# Fitting a minibinder to an ArnR1-like winged helix-turn-helix domain

A helical surface that mixes aromatic and aliphatic side chains with lysines and glutamates poses a chemical problem: a binder has to cover the nonpolar parts without shutting the charges away from water. Such was the site on this target, an ArnR1-like winged helix-turn-helix domain-containing protein from Candidatus Thermoplasmatota. All structures and binding effects described here came from computation, not experiment.

Target sequence: MKKKRSKSRVVFDVLSIIAQEDKCTVSIILRRANVSYSVFKEIEENLKKKNLIEVKTNGGKSIYKITKDGKEFLKEWRKFKRLMELYGLEP

Starting minibinder, 86 residues: DWEWERWLREEMRENGRRAIRKFRERIRSFREEVERPGSSGEEPSEVERIIIYEFIAEIELIASFFKLFYILFGRSEEREREEERS

In silico complex, binder last:
Amino acid sequence: MKKKRSKSRVVFDVLSIIAQEDKCTVSIILRRANVSYSVFKEIEENLKKKNLIEVKTNGGKSIYKITKDGKEFLKEWRKFKRLMELYGLEP
Amino acid sequence: DWEWERWLREEMRENGRRAIRKFRERIRSFREEVERPGSSGEEPSEVERIIIYEFIAEIELIASFFKLFYILFGRSEEREREEERS
């Protein structure tokens, strides 16, 4: 069973990993974000719909990249998290 | 369609409510301190300046929440409209 993280934290973790890895694959995301494949696919669908990530598929392998909008989301999330922690209201 | 977005939206709303509740509590505490009979001194104190900076930080928290909410949920309507224009 996956650890109890807030839904927003899971999205942040996935996006952060995609932003950090040069050739980000599904395997890297599942391992580092500690999410199941089914949960990740739901997150992926939404991140693509919101234009926060891009996916390039070559020979059945998908490479994930963060978009400009995705980078903006990470920036604002870090700011929001810092402010919430300042007031003891952690998300 | 998918349940995970619904739960994320509700979680973000709860985060927003917590932030707003905290801001209201600070306003209430500030009013009580200013209106306390034994604290009727006229000089602005360092405490009052610190309180003003704390209000500014809380406003930034609320603004950051609304910007995050827009990124996560508001842009979906714009993208759906763009798809329909084709």

Every change was made in the binder, and each design was built on the running best and compared with it. The model could not reliably place the starting binder on the target, so its contacts were unknown.

## K67Y and L68F

The first design put aromatic rings in place of a lysine and a leucine, neighbors in the binder's second helix. The predicted effect was negative. The binder's position remained uncertain, leaving no contacts to explain the result, and the starting sequence stayed the running best.

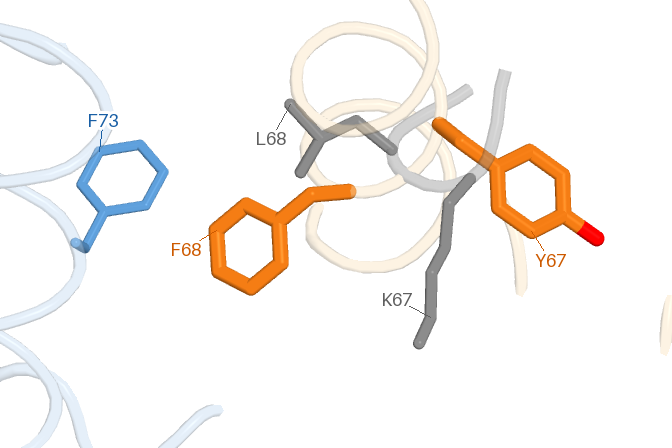
L68F and K67Y near target F73, with the old binder overlaid on the new pose; old side chains are gray, new ones orange and target residues blue. Here and below, any dashes link polar atoms that lie close in one sampled model; the text goes by what most predictions agree on, which may be fewer bonds.

## E54L, S76E and E80Q

E54L removed a charge from the second helix, while S76E and E80Q moved one along the third. None of the old residues had a known partner. By the model, this design was less likely to bind. It too lacked a dependable pose and was dropped.

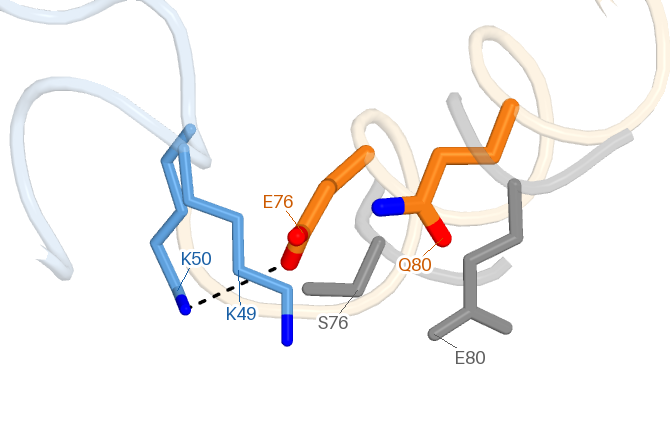
S76E and E80Q with target K49 and K50.

## W4N, E54D and R79N

Asparagine replaced a tryptophan in the first helix and an arginine in the third, and the acid at 54 was shortened. The predicted effect was negative, so the start was retained. Asparagine and aspartate favor helices less than the residues they replaced, but no reliable contacts supported any explanation.

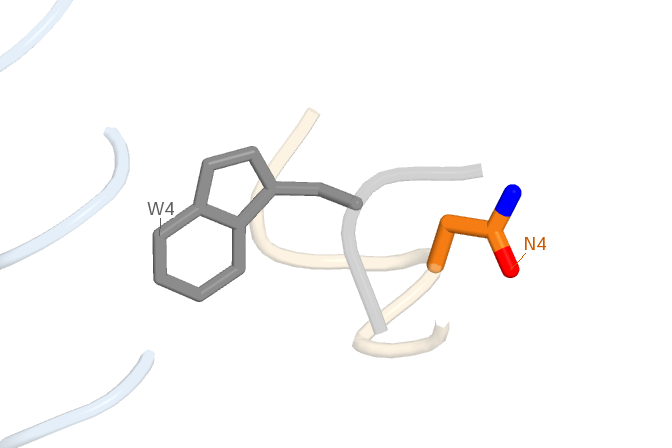
W4N, with the old binder overlaid on the new pose and no target residue near enough to draw.

## E58K, L61I and K67A

Within the still unplaced second helix, this design reversed a charge, moved a side-chain branch closer to the backbone and trimmed a lysine. Binding became less likely in the model. With no clear docking arrangement, the cause stayed unknown and the changes were discarded.

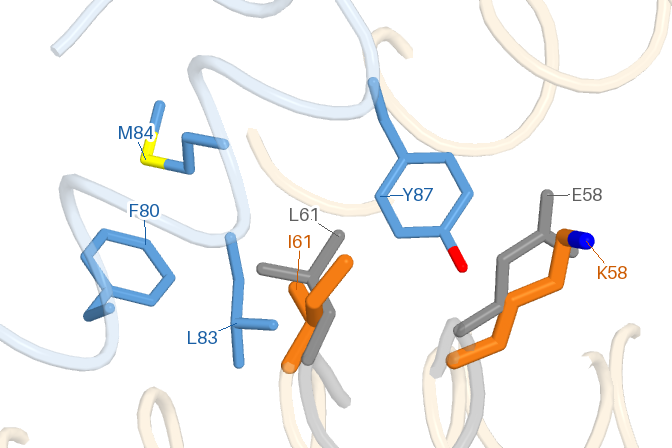
L61I and E58K beside target F80, L83, M84 and Y87.

## R26F, L61M and L68H

An arginine in the first helix became aromatic, and two leucines in the second became flexible methionine and polar histidine. Their old partners were unknown. The predicted effect was negative, again without a trustworthy pose to explain it, and nothing was carried forward.

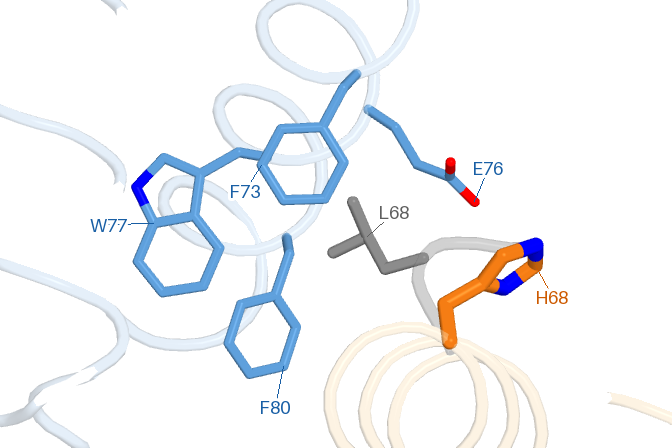
L68H among target F73, E76, W77 and F80.

## W4F, L72V and R79E

Nonpolar side chains shrank in the first and second helices, and a charge was reversed in the third, all at positions with no established contacts. The model made this design less likely to bind. Its placement was unresolved, and the start remained the running best.

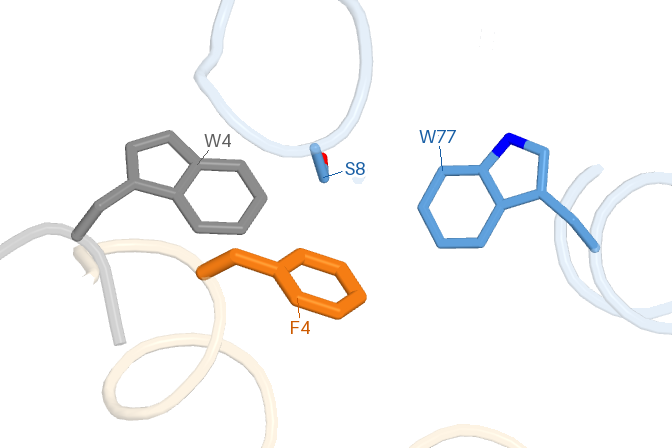
W4F near target S8 and W77, with the old binder overlaid on the new pose.

## L8Y, A57Y and L68M

Tyrosines replaced L8 in the first helix and A57 in the second, and L68 became methionine. None had a known partner. The predicted effect was strongly positive, and this became the running best.

The binder now had a defined pose. Its Y8 lay against target K7, S8 and V11, while its Y57 hydrogen-bonded to target R82 and touched L86. Binder M68 nestled against target F73, W77 and F80. An unbranched, sulfur-containing chain may fit among those rings especially well, though the credit could not be divided among the changes.

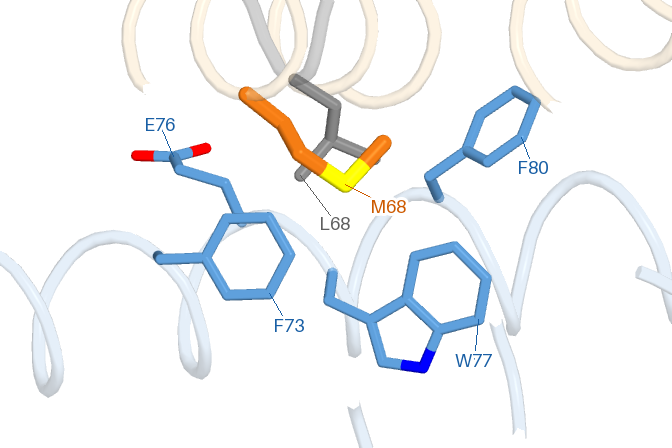
L68M with target F73, E76, W77 and F80.

## Y8H, L61M and I71T

Binder Y8 rested on target K7, S8 and V11, binder L61 on target K79 and L83, and binder I71 on target E72 and F73. With histidine, methionine and threonine in their places, the design was far less likely to bind, by the model. The defined pose vanished, perhaps because the smaller, more polar residues at 8 and 71 covered less nonpolar surface. It was set aside.

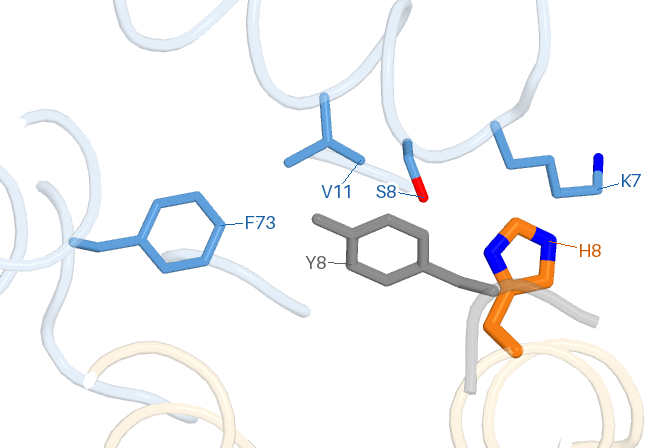
Y8H overlaid on the earlier pose, with target K7, S8, V11 and F73.

## G16F, S64V and G74R

In the first helix, G16 only grazed target F80. In the second, S64 hydrogen-bonded to target E76 and touched K79, while G74, in a loop, had no steady partner. The predicted effect of replacing them was positive, and all three changes joined the running best.

Binder V64 gave up the hydrogen bond but added target F80 to its packing, and binder R74 formed a salt bridge with target D69. Binder F16 still only brushed the target. The pose also shifted: binder W2 settled on target K7, S8 and V11, and binder E5 lost a salt bridge to target K50. The gain may have come from this rearrangement as much as from any new side chain.

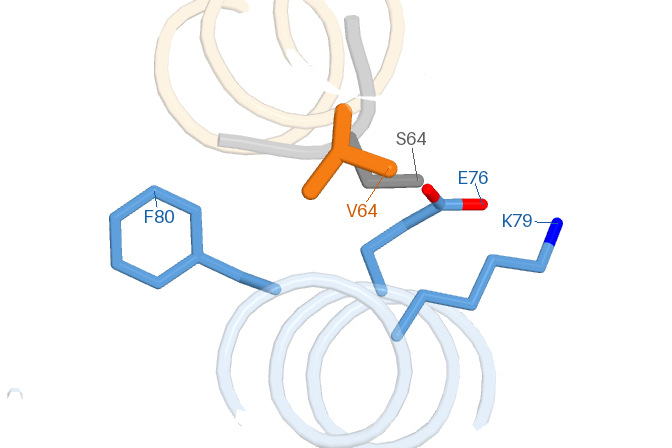
S64V against target E76, K79 and F80.

## W2E, M12L and L72V

Binder W2 covered target K7, S8, V11 and N46, with a backbone hydrogen bond to E42. Binder M12 lay on target W77 and F80, and binder L72 on target K50 and F73. The predicted effect was strongly negative, and the design was not kept. No reliable pose survived. Swapping a broad ring for an acid near target E42 was a plausible cause, as was shortening residue 72.

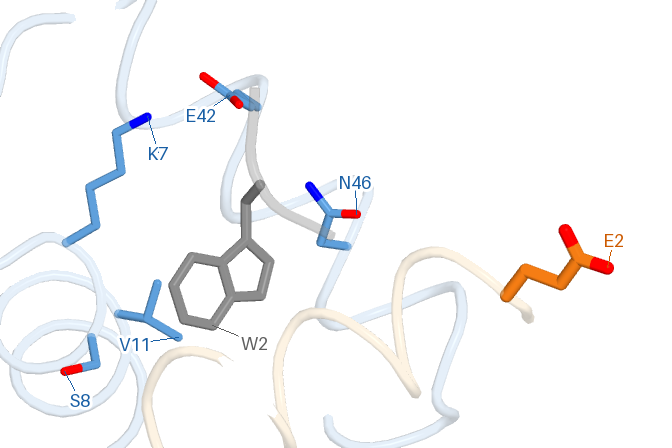
W2E overlaid on the earlier pose, with target K7, S8, V11, E42 and N46.

## E11H, M12Y and R74N

Binder E11 skimmed target S8, binder M12 leaned on target W77 and F80, and binder R74 paired with target D69. Changing them made binding much less likely in the model. The binder could no longer be placed, possibly because a rigid tyrosine fitted poorly against the target's rings. The running best stood.

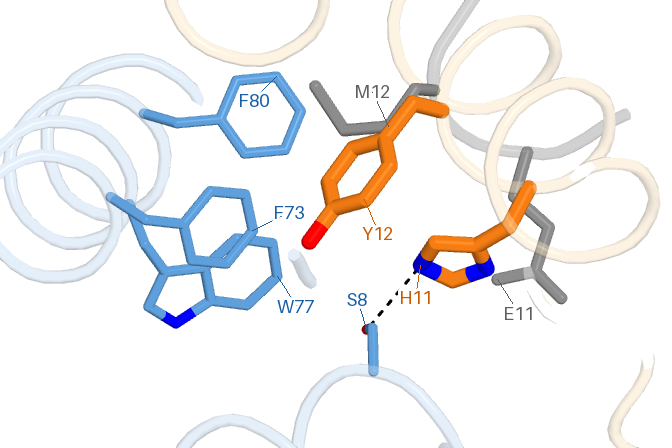
M12Y and E11H with target S8, F73, W77 and F80.

## M12L and Y53E

Leucine replaced the methionine facing target W77 and F80, and glutamate replaced Y53, a second-helix residue with no lasting target contact. This design was more likely to bind, by the model, and became the running best.

Binder L12 kept the same partners, and E53 stayed clear of the target. Elsewhere, binder R18 reached target L89 and binder M68 regained F80, while a few other contacts lapsed. The contacts offered no clear reason for the gain. Since leucine worked here, the earlier loss with M12L probably came from W2E or L72V.

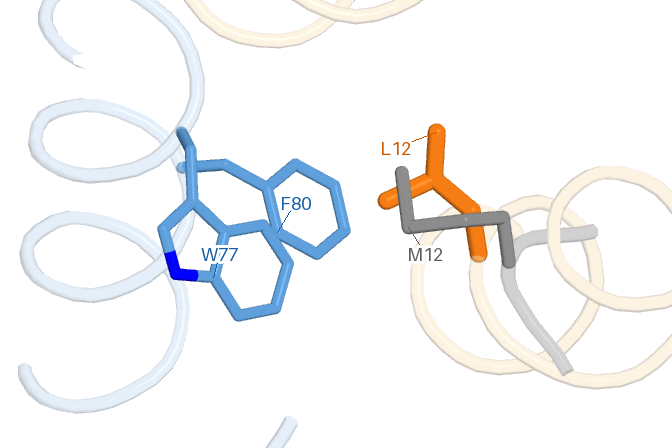
M12L against target W77 and F80.

## F16L and K67F

Binder F16 made only glancing contact with target F80, and binder K67 lay against target E76. The predicted effect was large and negative, and both changes were dropped. The pose became uncertain. Lysine may suit that acidic neighbor better than a ring does, although F16L could also have contributed.

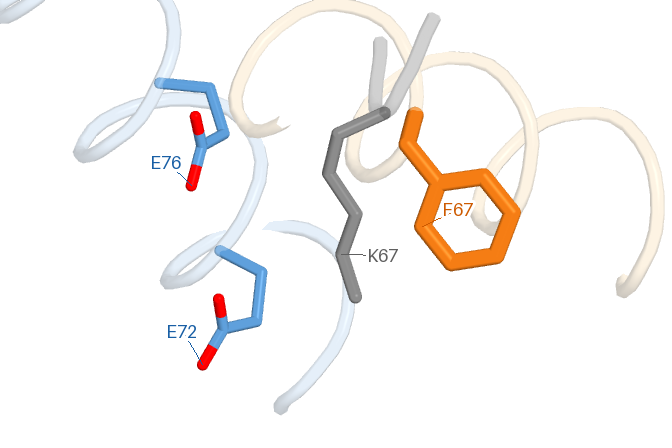
K67F overlaid on the earlier pose, with target E72 and E76.

## D1I and R74S

The binder's terminal D1 sat near the like charge of target E42, and its R74 bridged to target D69. The predicted effect was about neutral, so the running best was retained. Binder I1 just brushed target K7 and E42, and S74 had no steady partner. Relief of the repulsion, or a new salt bridge from binder R75 to target E72, may have offset the lost pair.

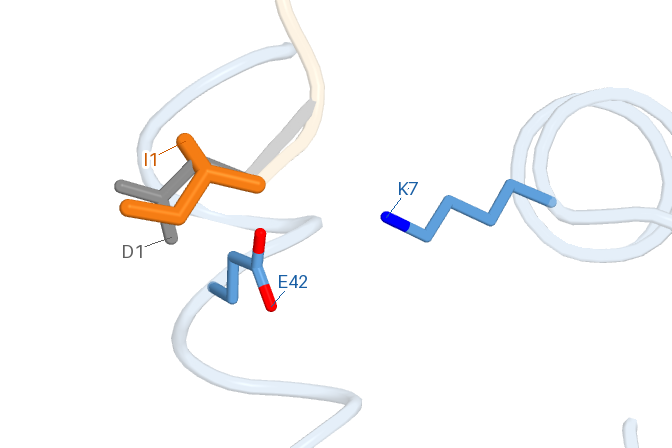
D1I near target K7 and E42.

## L12I and E60I

Isoleucine replaced both L12, which rested on target W77 and F80, and E60, which lightly touched target L83 from the second helix. By the model, the result was far less likely to bind, and it was discarded. It had no dependable pose. Branching next to the backbone may have spoiled the fit at 12, but E60I was not tested separately.

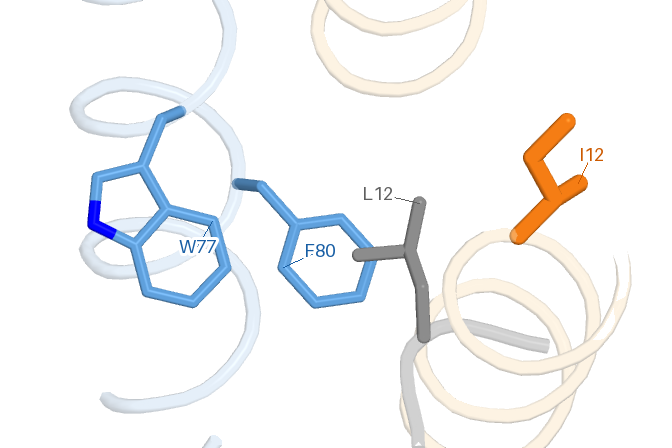
L12I overlaid on the earlier pose, with target W77 and F80.

## W7F, N15D and R18K

Along the first helix, binder W7 met target F12, F73 and W77, binder N15 met target F80, M84 and P91, and binder R18 met target L89. The predicted effect was strongly negative, leaving the running best unchanged.

Binder F7 touched only target S8 and W77, and binder D15 only target F80, while K18 kept its partner. Binder W4 also lost target F12. A smaller ring and a charge beside nonpolar residues probably both loosened the packing.

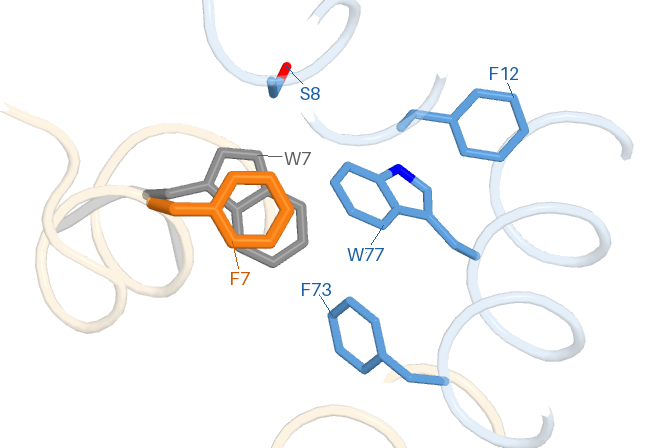
W7F among target S8, F12, F73 and W77.

## N15Q and I71L

N15, against target F80, M84 and P91, was lengthened, and I71, against target E72 and F73, became its isomer. The model found this design much less likely to bind, and it was not kept. Binder Q15 lost target M84, binder L71 added target D69, and binder W4 slipped off target F12. These modest shifts suggested a shape-sensitive fit but did not fully explain so large a loss.

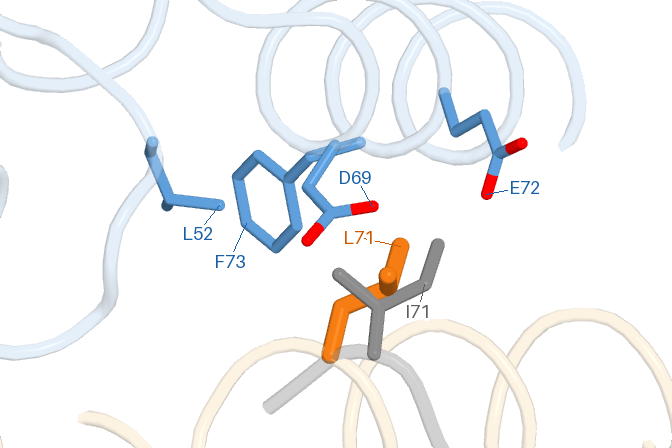
I71L with target L52, D69, E72 and F73.

## L12W and R74Y

Aromatic residues replaced L12, on target W77 and F80, and R74, the partner of target D69. The predicted effect was sharply negative, and the running best held.

Binder W12 spread onto target S8 and F73, while Y74 found no steady partner. Binder W2 lost target K7 and S8 and its hydrogen bond to E42. Because R74S had been tolerated alongside D1I, the likelier cause was the bulky ring at 12 displacing the binder's N-terminal end.

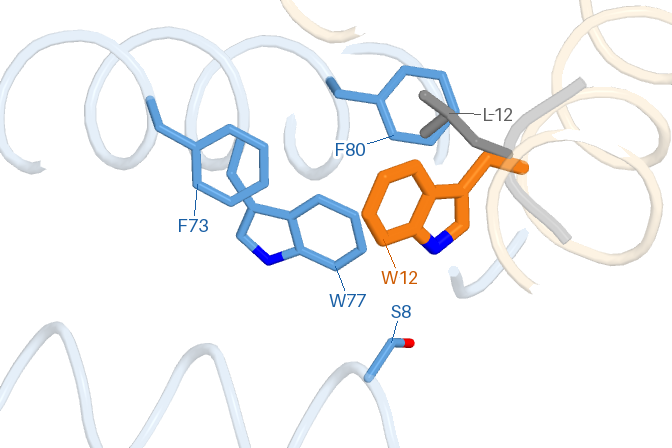
L12W with target S8, F73, W77 and F80.

## The overall best design

The best design was the one that added M12L and Y53E, and it also carried L8Y, G16F, A57Y, S64V, L68M and G74R. It had a confidently modelled interface and was predicted to be far more likely to bind than the start.

Its sequence: DWEWERWYREELRENFRRAIRKFRERIRSFREEVERPGSSGEEPSEVERIIIEEFIYEIELIAVFFKMFYILFRRSEEREREEERS

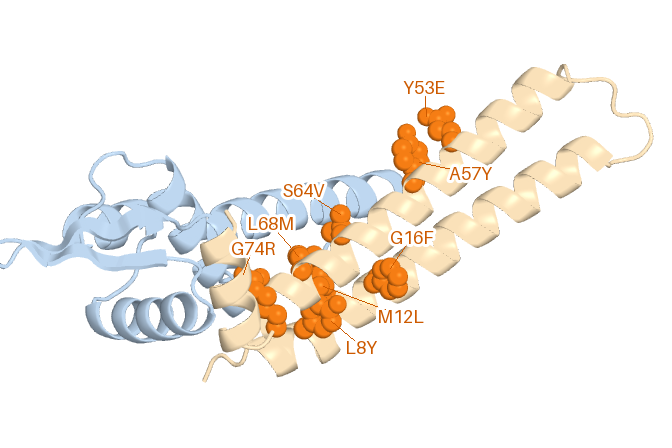
The whole complex, with the target pale blue, the binder pale orange and side chains that differ from the start as orange spheres.

## What this target wants from a binder

The predictions favored nonpolar coverage of target F12, F73, W77 and F80 by the binder's first two helices. Binder W7 supplied a broad ring, with leucine or methionine at 12, methionine at 68, and aliphatic L61, V64, I71 and L72 alongside. At one end, binder W2 and W4 covered the region around target V11, N46 and L47. At the other, binder F23 and Y57 met target Y87, L83 and L86.

Around that core, the favored design kept a small neutral amide at 15 and a lysine at 67 beside target E76. Its salt bridge from R74 to target D69 appeared replaceable.

The predictions argued against shrinking the tryptophans at 2 and 7, making 71 polar, lengthening or charging 15, and placing rings or isoleucine at 12. Each of these came with other changes, so the individual rules remained inferences. Overall, the model favored closely matched shapes over added bulk.